# Designing a nanobody against a Corynebacterium helix-turn-helix protein

The target is a helix-turn-helix protein from Corynebacterium, possibly one domain of it. The binding site spans helices and adjoining loops, and the binder is a 115-residue nanobody.

Target sequence: MAGHPRRKPDTYGLEIAAQMRSVLAAHNLRQRRVAELTSISTSQLSQYFRGEKSPTVDEFIEICIAMDIPPQEVFTKAIETVAARHRQIPGVEAYGATQRMMTGRS

Starting nanobody: EVQLVESGGGLVQTGDSLRLSCAASGSSSPPAAMAWFRQAPGKQRELVARVFISGRANYADFAKVRFTISRDTAKQTVYLQMSSLRPEDTAVYYCAVTQRRRDYWGQGTQVTVSS

Predicted starting complex, target first:
């Protein structure tokens, strides 16, 4: 937003950042290499990977292409991980939590 | 697996313009980045420009004013428009692409700028 700081990442934004870091590790990539393959500065990219700032949708897609991962996989995994955390809270199943989400974790 | 075909090099005079092209083939997806490098006699290879899938580009300082890089994603082709050529621009120009975390290089095309 013009004149205001970008909203800090919350639940899903933090998980998307975590999934992006997981891809770096799985693909043996350094952030500097990702920076070489995108139009995003190293400083800004570091903030995205640490979860201190969320990338725009276009930046997110560019990062995923640079890491050789479909952006839908990162997004889907992030959503499922957050949902699975909610399902694992003690007593949640007894109060109407969705059983299908619990069985999708293993 | 990715094959690069460069074209457009040649002998030109100081002040001329020249357009280099490089087509990438043998891939089912667009490269993350496409670039031009050059190597003058007795010098190390250096980046001229790089264009990203976003369409944004980075340039070496010497290229910022006189050169324009662009890509046609549908054709998987990268272009380098060079203007106001100088004898210092004489070099072998190499196309480079990064796809699926691998770097691929063309064989190079010679650009010679006579005074």
């Amino acid at each position: 937003m013009a004149g205001h700081p970008r909203r800090k990442p919350d639940t899903y934004g933090l998980e998307i950042a975590a999934q992006m870091r997981s891809v770096l590790a799985a693909h043996n990539l350094r952030q500097r290499r990702v920076a070489e393959l995108t139009s995003i500065s190293t400083s800004q990219l570091s903030q995205y990977f640490r979860g201190e700032k969320s990338p725009t949708v276009d930046e997110f897609i560019e990062i995923c292409i640079a890491m050789d991962i479909p952006p839908q996989e990162v997004f889907t995994k992030a959503i499922e991980t957050v949902a699975a955390r909610h399902r694992q809270i003690p007593g949640v199943e007894a109060y109407g939590a969705t059983q299908r989400m619990m069985t999708g974790r293993s | 697996e990715v094959q690069l075909v460069e074209s457009g090099g040649g002998l030109v005079q100081t002040g001329d313009s020249l357009r280099l092209s490089c087509a990438a083939s043998g891939s089912s997806s667009p490269p993350a980045a496409m670039a031009w490098f050059r190597q003058a006699p007795g010098k190390q290879r250096e980046l001229v420009a790089r264009v990203f899938i976003s369409g944004r580009a980075n340039y070496a300082d010497f290229a910022k004013v006189r050169f324009t890089i662009s890509r046609d994603t549908a054709k998987q082709t990268v272009y380098l428009q060079m203007s106001s050529l100088r004898p210092e621009d004489t070099a072998v120009y190499y196309c480079a692409v990064t796809q699926r975390r691998r770097d691929y290089w063309g064989q190079g095309t010679q650009v010679t700028v006579s005074s």

The target's site includes helical residues His27, Arg33, Leu37, Glu62, Ile65, Met67 and loop residues Leu29, Thr38, Ser39, Asp68. Numbering runs sequentially along each chain, without an antibody scheme.

All structures and binding outcomes here are computed predictions, not measurements. Each variant is made from, and compared with, the best design so far.

## R56L

Can leucine replace the binder's Arg56, in CDR2?

Result: Predicted binding is reduced. Arg56 packs against the target's Ser39 and hydrogen-bonds to it, whereas the leucine variant has no reliable placement. This spot probably prefers a polar side chain.

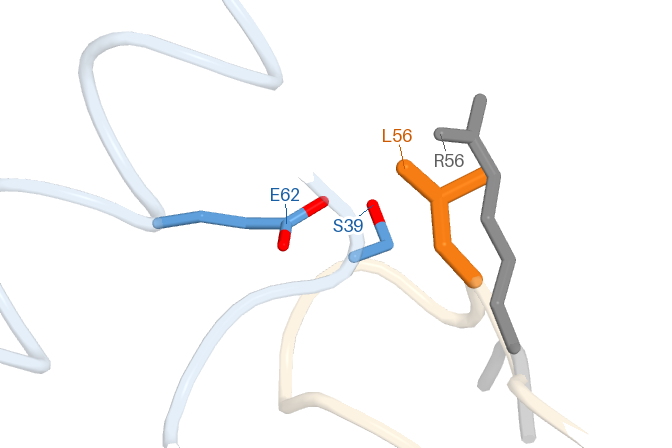
R56L near Ser39 and Glu62, with the old side chain gray, the new one orange and target residues blue. Here and below, any dashes link polar atoms that lie close in one sampled model; only those that persist from model to model count as bonds in the text.

## T98V

What does valine do in place of Thr98, in CDR3?

Result: The change is predicted to impair binding. Thr98 rests against the target's Leu37, and with valine the docking becomes uncertain. Valine has nearly the same shape, so threonine's hydroxyl may matter.

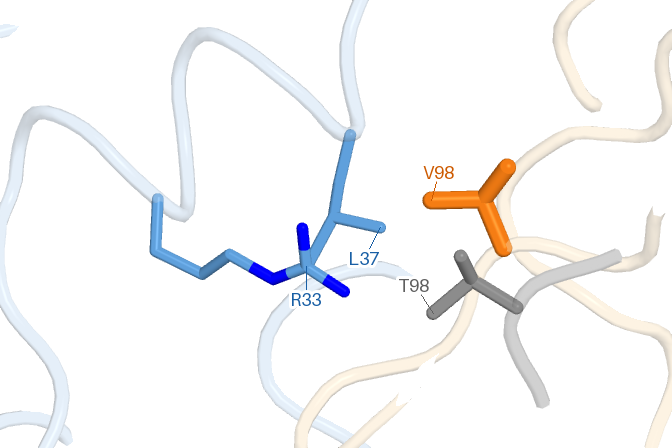
T98V with the target's Arg33 and Leu37.

## P31A

What happens when CDR1's Pro31 becomes alanine?

Result: Predicted binding is improved, and P31A is carried forward. Neither residue contacts the target steadily, but the binder's Arg101 gains contact with the target's Met67. Removing proline's backbone constraint may let the loops settle differently.

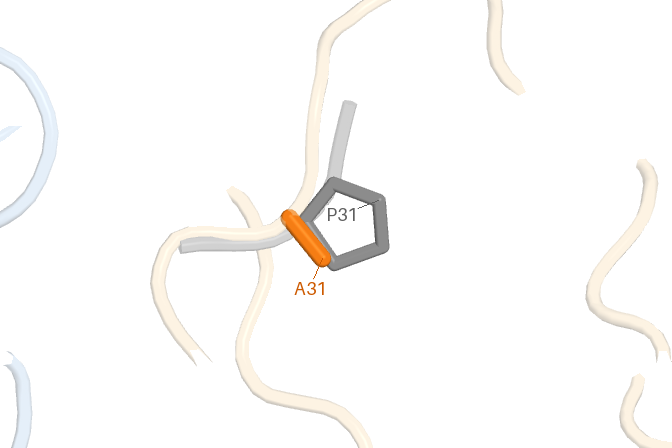
P31A, with no target residue close enough to draw.

## R100Y

Can tyrosine stand in for Arg100, in CDR3?

Result: The variant is predicted to bind far worse. Arg100 lies against the target's Asp68 and forms a salt bridge with it. Uncharged tyrosine cannot reproduce that pairing, which may be why no convincing complex emerges.

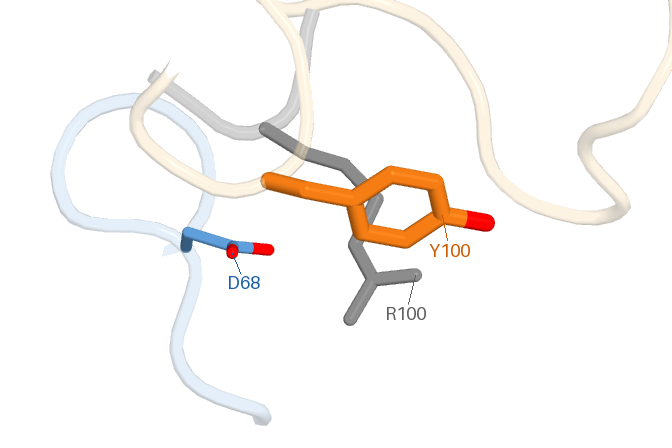
R100Y beside the target's Asp68.

## F52L

How does leucine compare with Phe52, in CDR2?

Result: Predicted binding is greatly reduced. Phe52 covers the target's Leu37, Thr38 and Ser39, while the leucine variant cannot be placed with confidence. A broad, flat ring probably fits this stretch better than a branched chain.

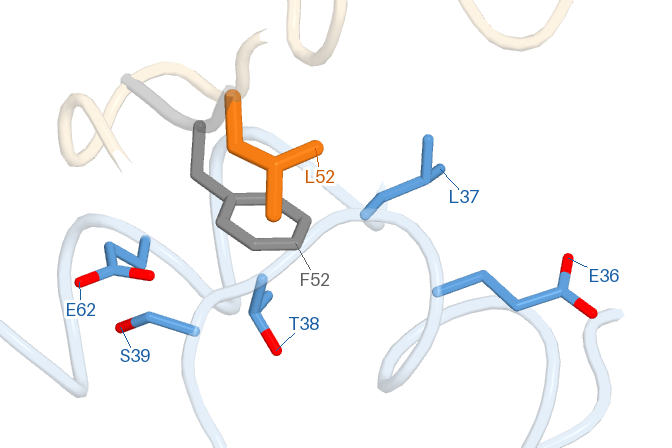
F52L with target residues including Leu37, Thr38 and Ser39.

## A32K

What follows from replacing CDR1's Ala32 with lysine?

Result: The change is predicted to be highly damaging. Ala32 only grazes the target's Leu37, Ile65 and Ala66, and lysine leaves the binding mode unresolved. A long, charged chain may crowd this hydrophobic patch.

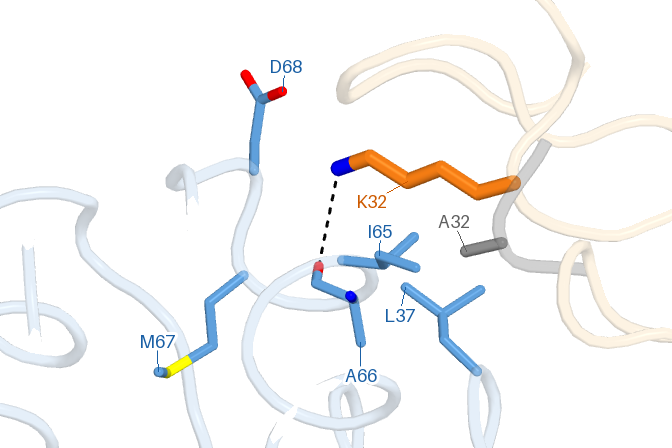
A32K with target residues including Leu37, Ile65 and Ala66.

## R56T

How does threonine fare at binder position 56?

Result: Predicted binding is essentially unchanged, so Arg56 stays. Both residues lie against the target's Ser39, where arginine no longer makes its starting hydrogen bond. Elsewhere, the binder's Arg101 loses its salt bridge to the target's Asp68. Together with the leucine result, this suggests that polarity matters more than charge at position 56.

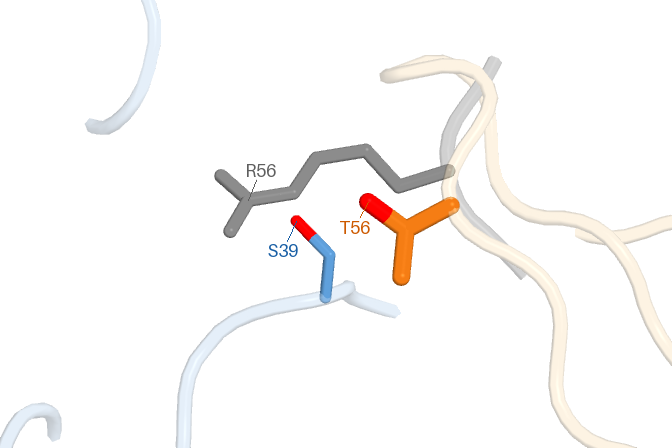
R56T beside the target's Ser39.

## A32R

What about arginine in place of the binder's Ala32?

Result: This variant is predicted to bind much worse. Alanine's light contact with the target's Leu37, Ile65 and Ala66 gives way to an uncertain arrangement. As with lysine, bulk, charge or both may be responsible.

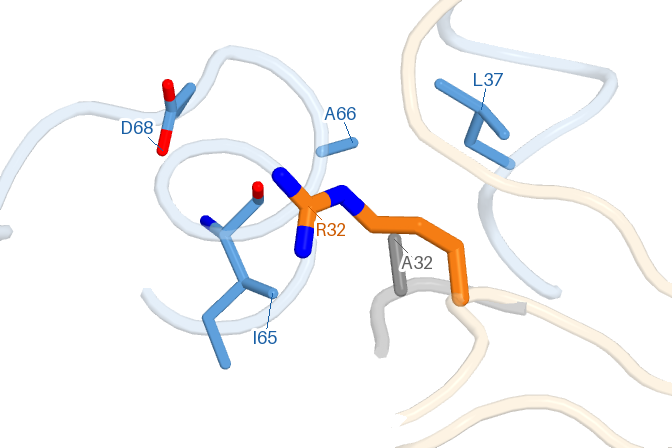
A32R with the target's Leu37, Ile65, Ala66 and Asp68.

## R101L

What is the effect of leucine at CDR3's Arg101?

Result: The change is predicted to be beneficial, and R101L is kept. Arg101 touches the target's His27, Leu29, Met67 and Asp68, with a hydrogen bond to the His27 backbone and a salt bridge to Asp68. Leucine gives up His27 and the salt bridge but still packs against the rest. The greasy side chains of Leu29 and Met67 probably favor a nonpolar partner.

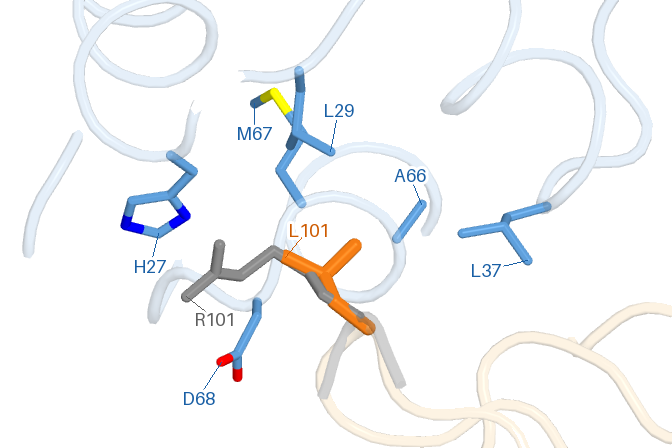
R101L with target residues including His27, Leu29, Met67 and Asp68.

## R100L

Does the same substitution suit the binder's neighboring Arg100?

Result: Predicted binding is sharply reduced. Leucine cannot form arginine's salt bridge to the target's Asp68, and no dependable pose appears. With tyrosine also faring badly, positive charge seems important here.

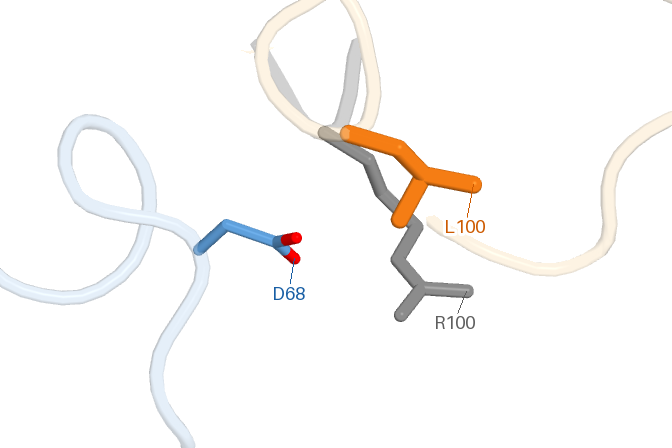
R100L beside the target's Asp68.

## P30E and F52L

What happens when glutamate replaces CDR1's Pro30 and leucine replaces CDR2's Phe52?

Result: The pair is predicted to be strongly deleterious. Pro30 brushes the target's Ile65, while glutamate finds no steady partner. Leu52 keeps phenylalanine's contacts with Leu37, Thr38 and Ser39. The binder's Leu101 gains contact with His27, but its Ser54 loses a hydrogen bond to Ser39. F52L alone was already predicted to be damaging, so the role of P30E is unclear.

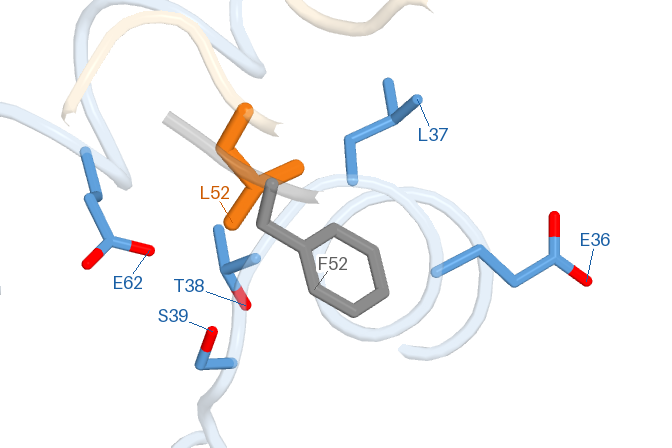
F52L with target residues including Leu37, Thr38 and Ser39.

## F52I

Can isoleucine take over from the binder's Phe52?

Result: Predicted binding is greatly reduced. Isoleucine keeps contact with the target's Leu37 but loses Thr38 and Ser39. Again the binder's Leu101 reaches His27 while its Ser54 loses the bond to Ser39. The aromatic ring may help position CDR2 for that bond.

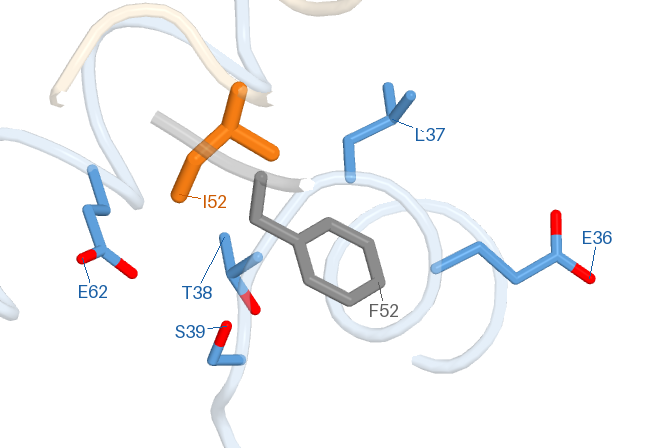
F52I with target residues including Leu37, Thr38 and Ser39.

## S54E

How does glutamate compare with Ser54, in CDR2?

Result: The variant is predicted to bind far worse. Ser54 hydrogen-bonds to the target's Ser39, and with glutamate the complex is poorly defined. The longer, negative side chain may be repelled by the target's nearby Asp58, Glu59 and Glu62.

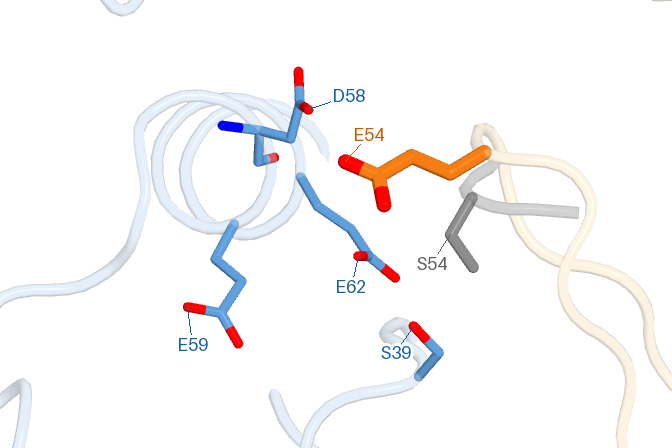
S54E with the target's Ser39, Asp58, Glu59 and Glu62.

## T98D

What does aspartate do at the binder's Thr98?

Result: The change is predicted to impair binding. Asp98 keeps the contact with the target's Leu37 and adds a salt bridge to Arg33, so the contacts do not explain the loss. Burying a charge beside leucine may cost more than the bridge returns.

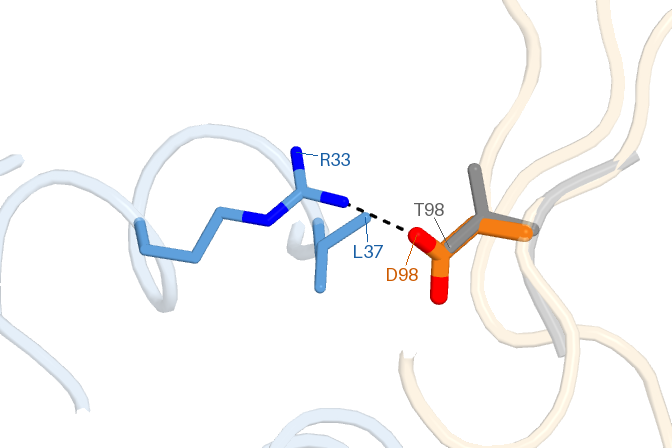
T98D with the target's Arg33 and Leu37.

## I53V and R56K

What comes of changing Ile53 to valine and Arg56 to lysine, both in CDR2?

Result: Predicted binding is improved, and both changes are carried forward. Ile53 by now lies against the target's Glu62, whereas Val53 meets Ile65, plausibly a better match for a hydrophobic side chain. Lys56 keeps arginine's contact with Ser39 and stays polar. Neither change is tested alone, so the credit cannot be divided.

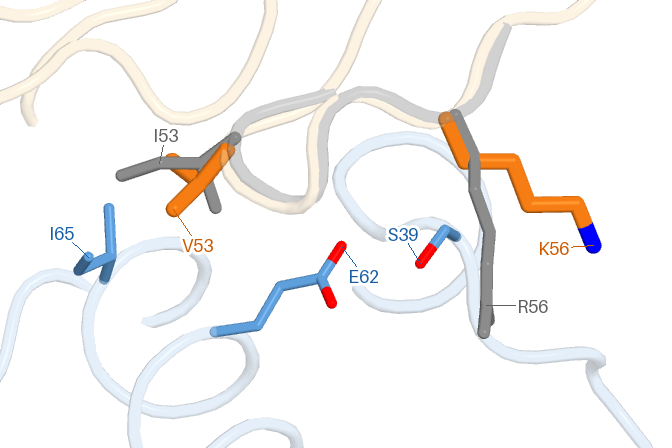
I53V and R56K with the target's Ser39, Glu62 and Ile65.

## D103Y

Can tyrosine replace Asp103, in CDR3?

Result: The change is predicted to be very damaging. Asp103 forms a salt bridge with the target's Arg33, while tyrosine makes no lasting contact. The binder's Ala32 also loses its packing against the target's Ile65, suggesting that the bridge steadies the wider interface.

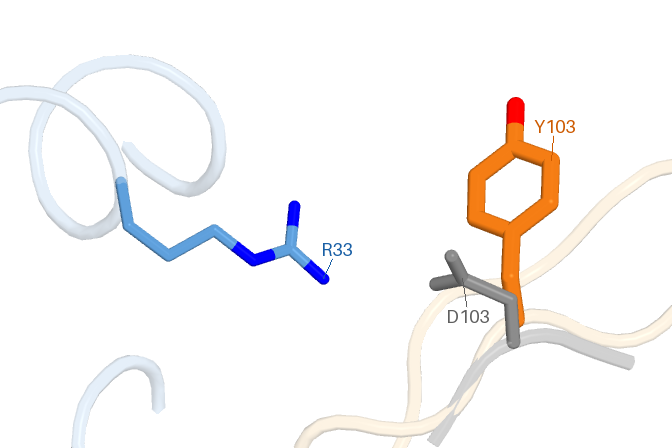
D103Y beside the target's Arg33.

## L101G

What happens with glycine at the binder's Leu101?

Result: Predicted binding is reduced. Leucine packs against the target's Leu29, Met67 and Asp68, whereas glycine only skims Arg33 and Asp68. This suggests that leucine's earlier gain owes something to its own packing, beyond the removal of arginine.

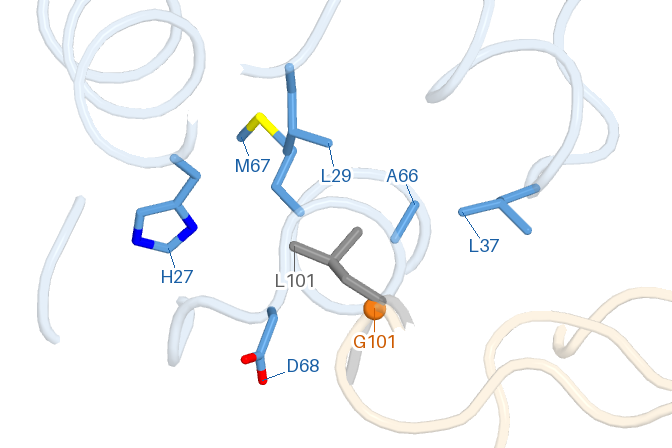
L101G with target residues including Leu29, Met67 and Asp68.

## A32T and L101F

How does the binder fare with threonine at CDR1's Ala32 and phenylalanine at CDR3's Leu101?

Result: This variant is predicted to bind much worse. Ala32 sits against the target's Ile65, and Leu101 against Leu29, Met67 and Asp68. With both enlarged, no trustworthy pose is found. Crowding is plausible, but either change could be responsible.

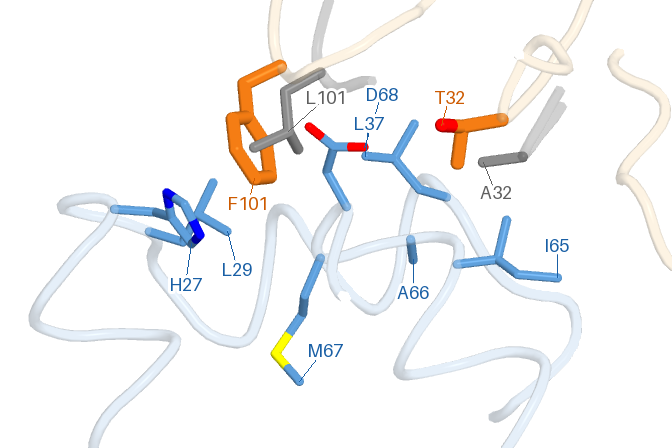
A32T and L101F with target residues including Leu29, Ile65, Met67 and Asp68.

## The resulting design

The best design overall carries P31A, I53V, R56K and R101L. It is predicted to bind far better than the starting nanobody, with moderate confidence in the modelled interface.

Final nanobody: EVQLVESGGGLVQTGDSLRLSCAASGSSSPAAAMAWFRQAPGKQRELVARVFVSGKANYADFAKVRFTISRDTAKQTVYLQMSSLRPEDTAVYYCAVTQRLRDYWGQGTQVTVSS

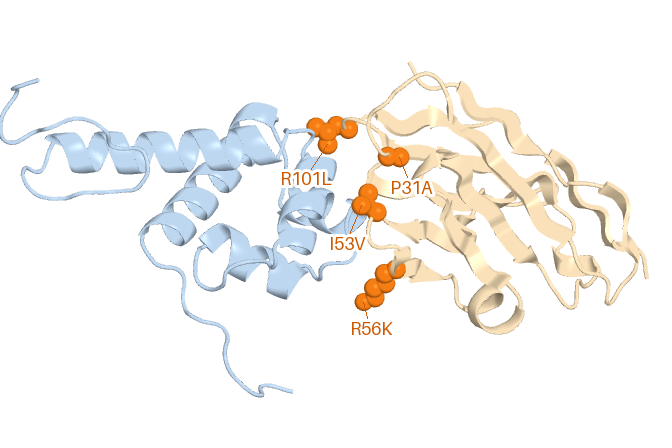
The whole final complex, with the target pale blue, the binder pale orange and side chains that differ from the start as orange spheres.

## What this target wants from a binder

The predictions favor a hydrophobic center flanked by charge pairs. The binder's Phe52 spans the target's Leu37 to Ser39, and its Pro30, Ala32 and Val53 gather around Ile65. Position 101 favors a medium-sized nonpolar side chain against Leu29 and Met67. The charge pairs join the binder's Arg100 to Asp68 and its Asp103 to Arg33.

Near the target's Ser39, the predictions favor serine at binder position 54 and a polar residue at 56. They also prefer small, neutral, polar threonine at 98, and alanine over proline at 31.

They argue against long, charged side chains at 32, aliphatic replacements at 52, glutamate at 54, leucine at 56, glycine at 101 and loss of charge at 100 or 103. An extra salt bridge is no guarantee: predicted binding falls when position 98 gains one and rises when position 101 gives one up.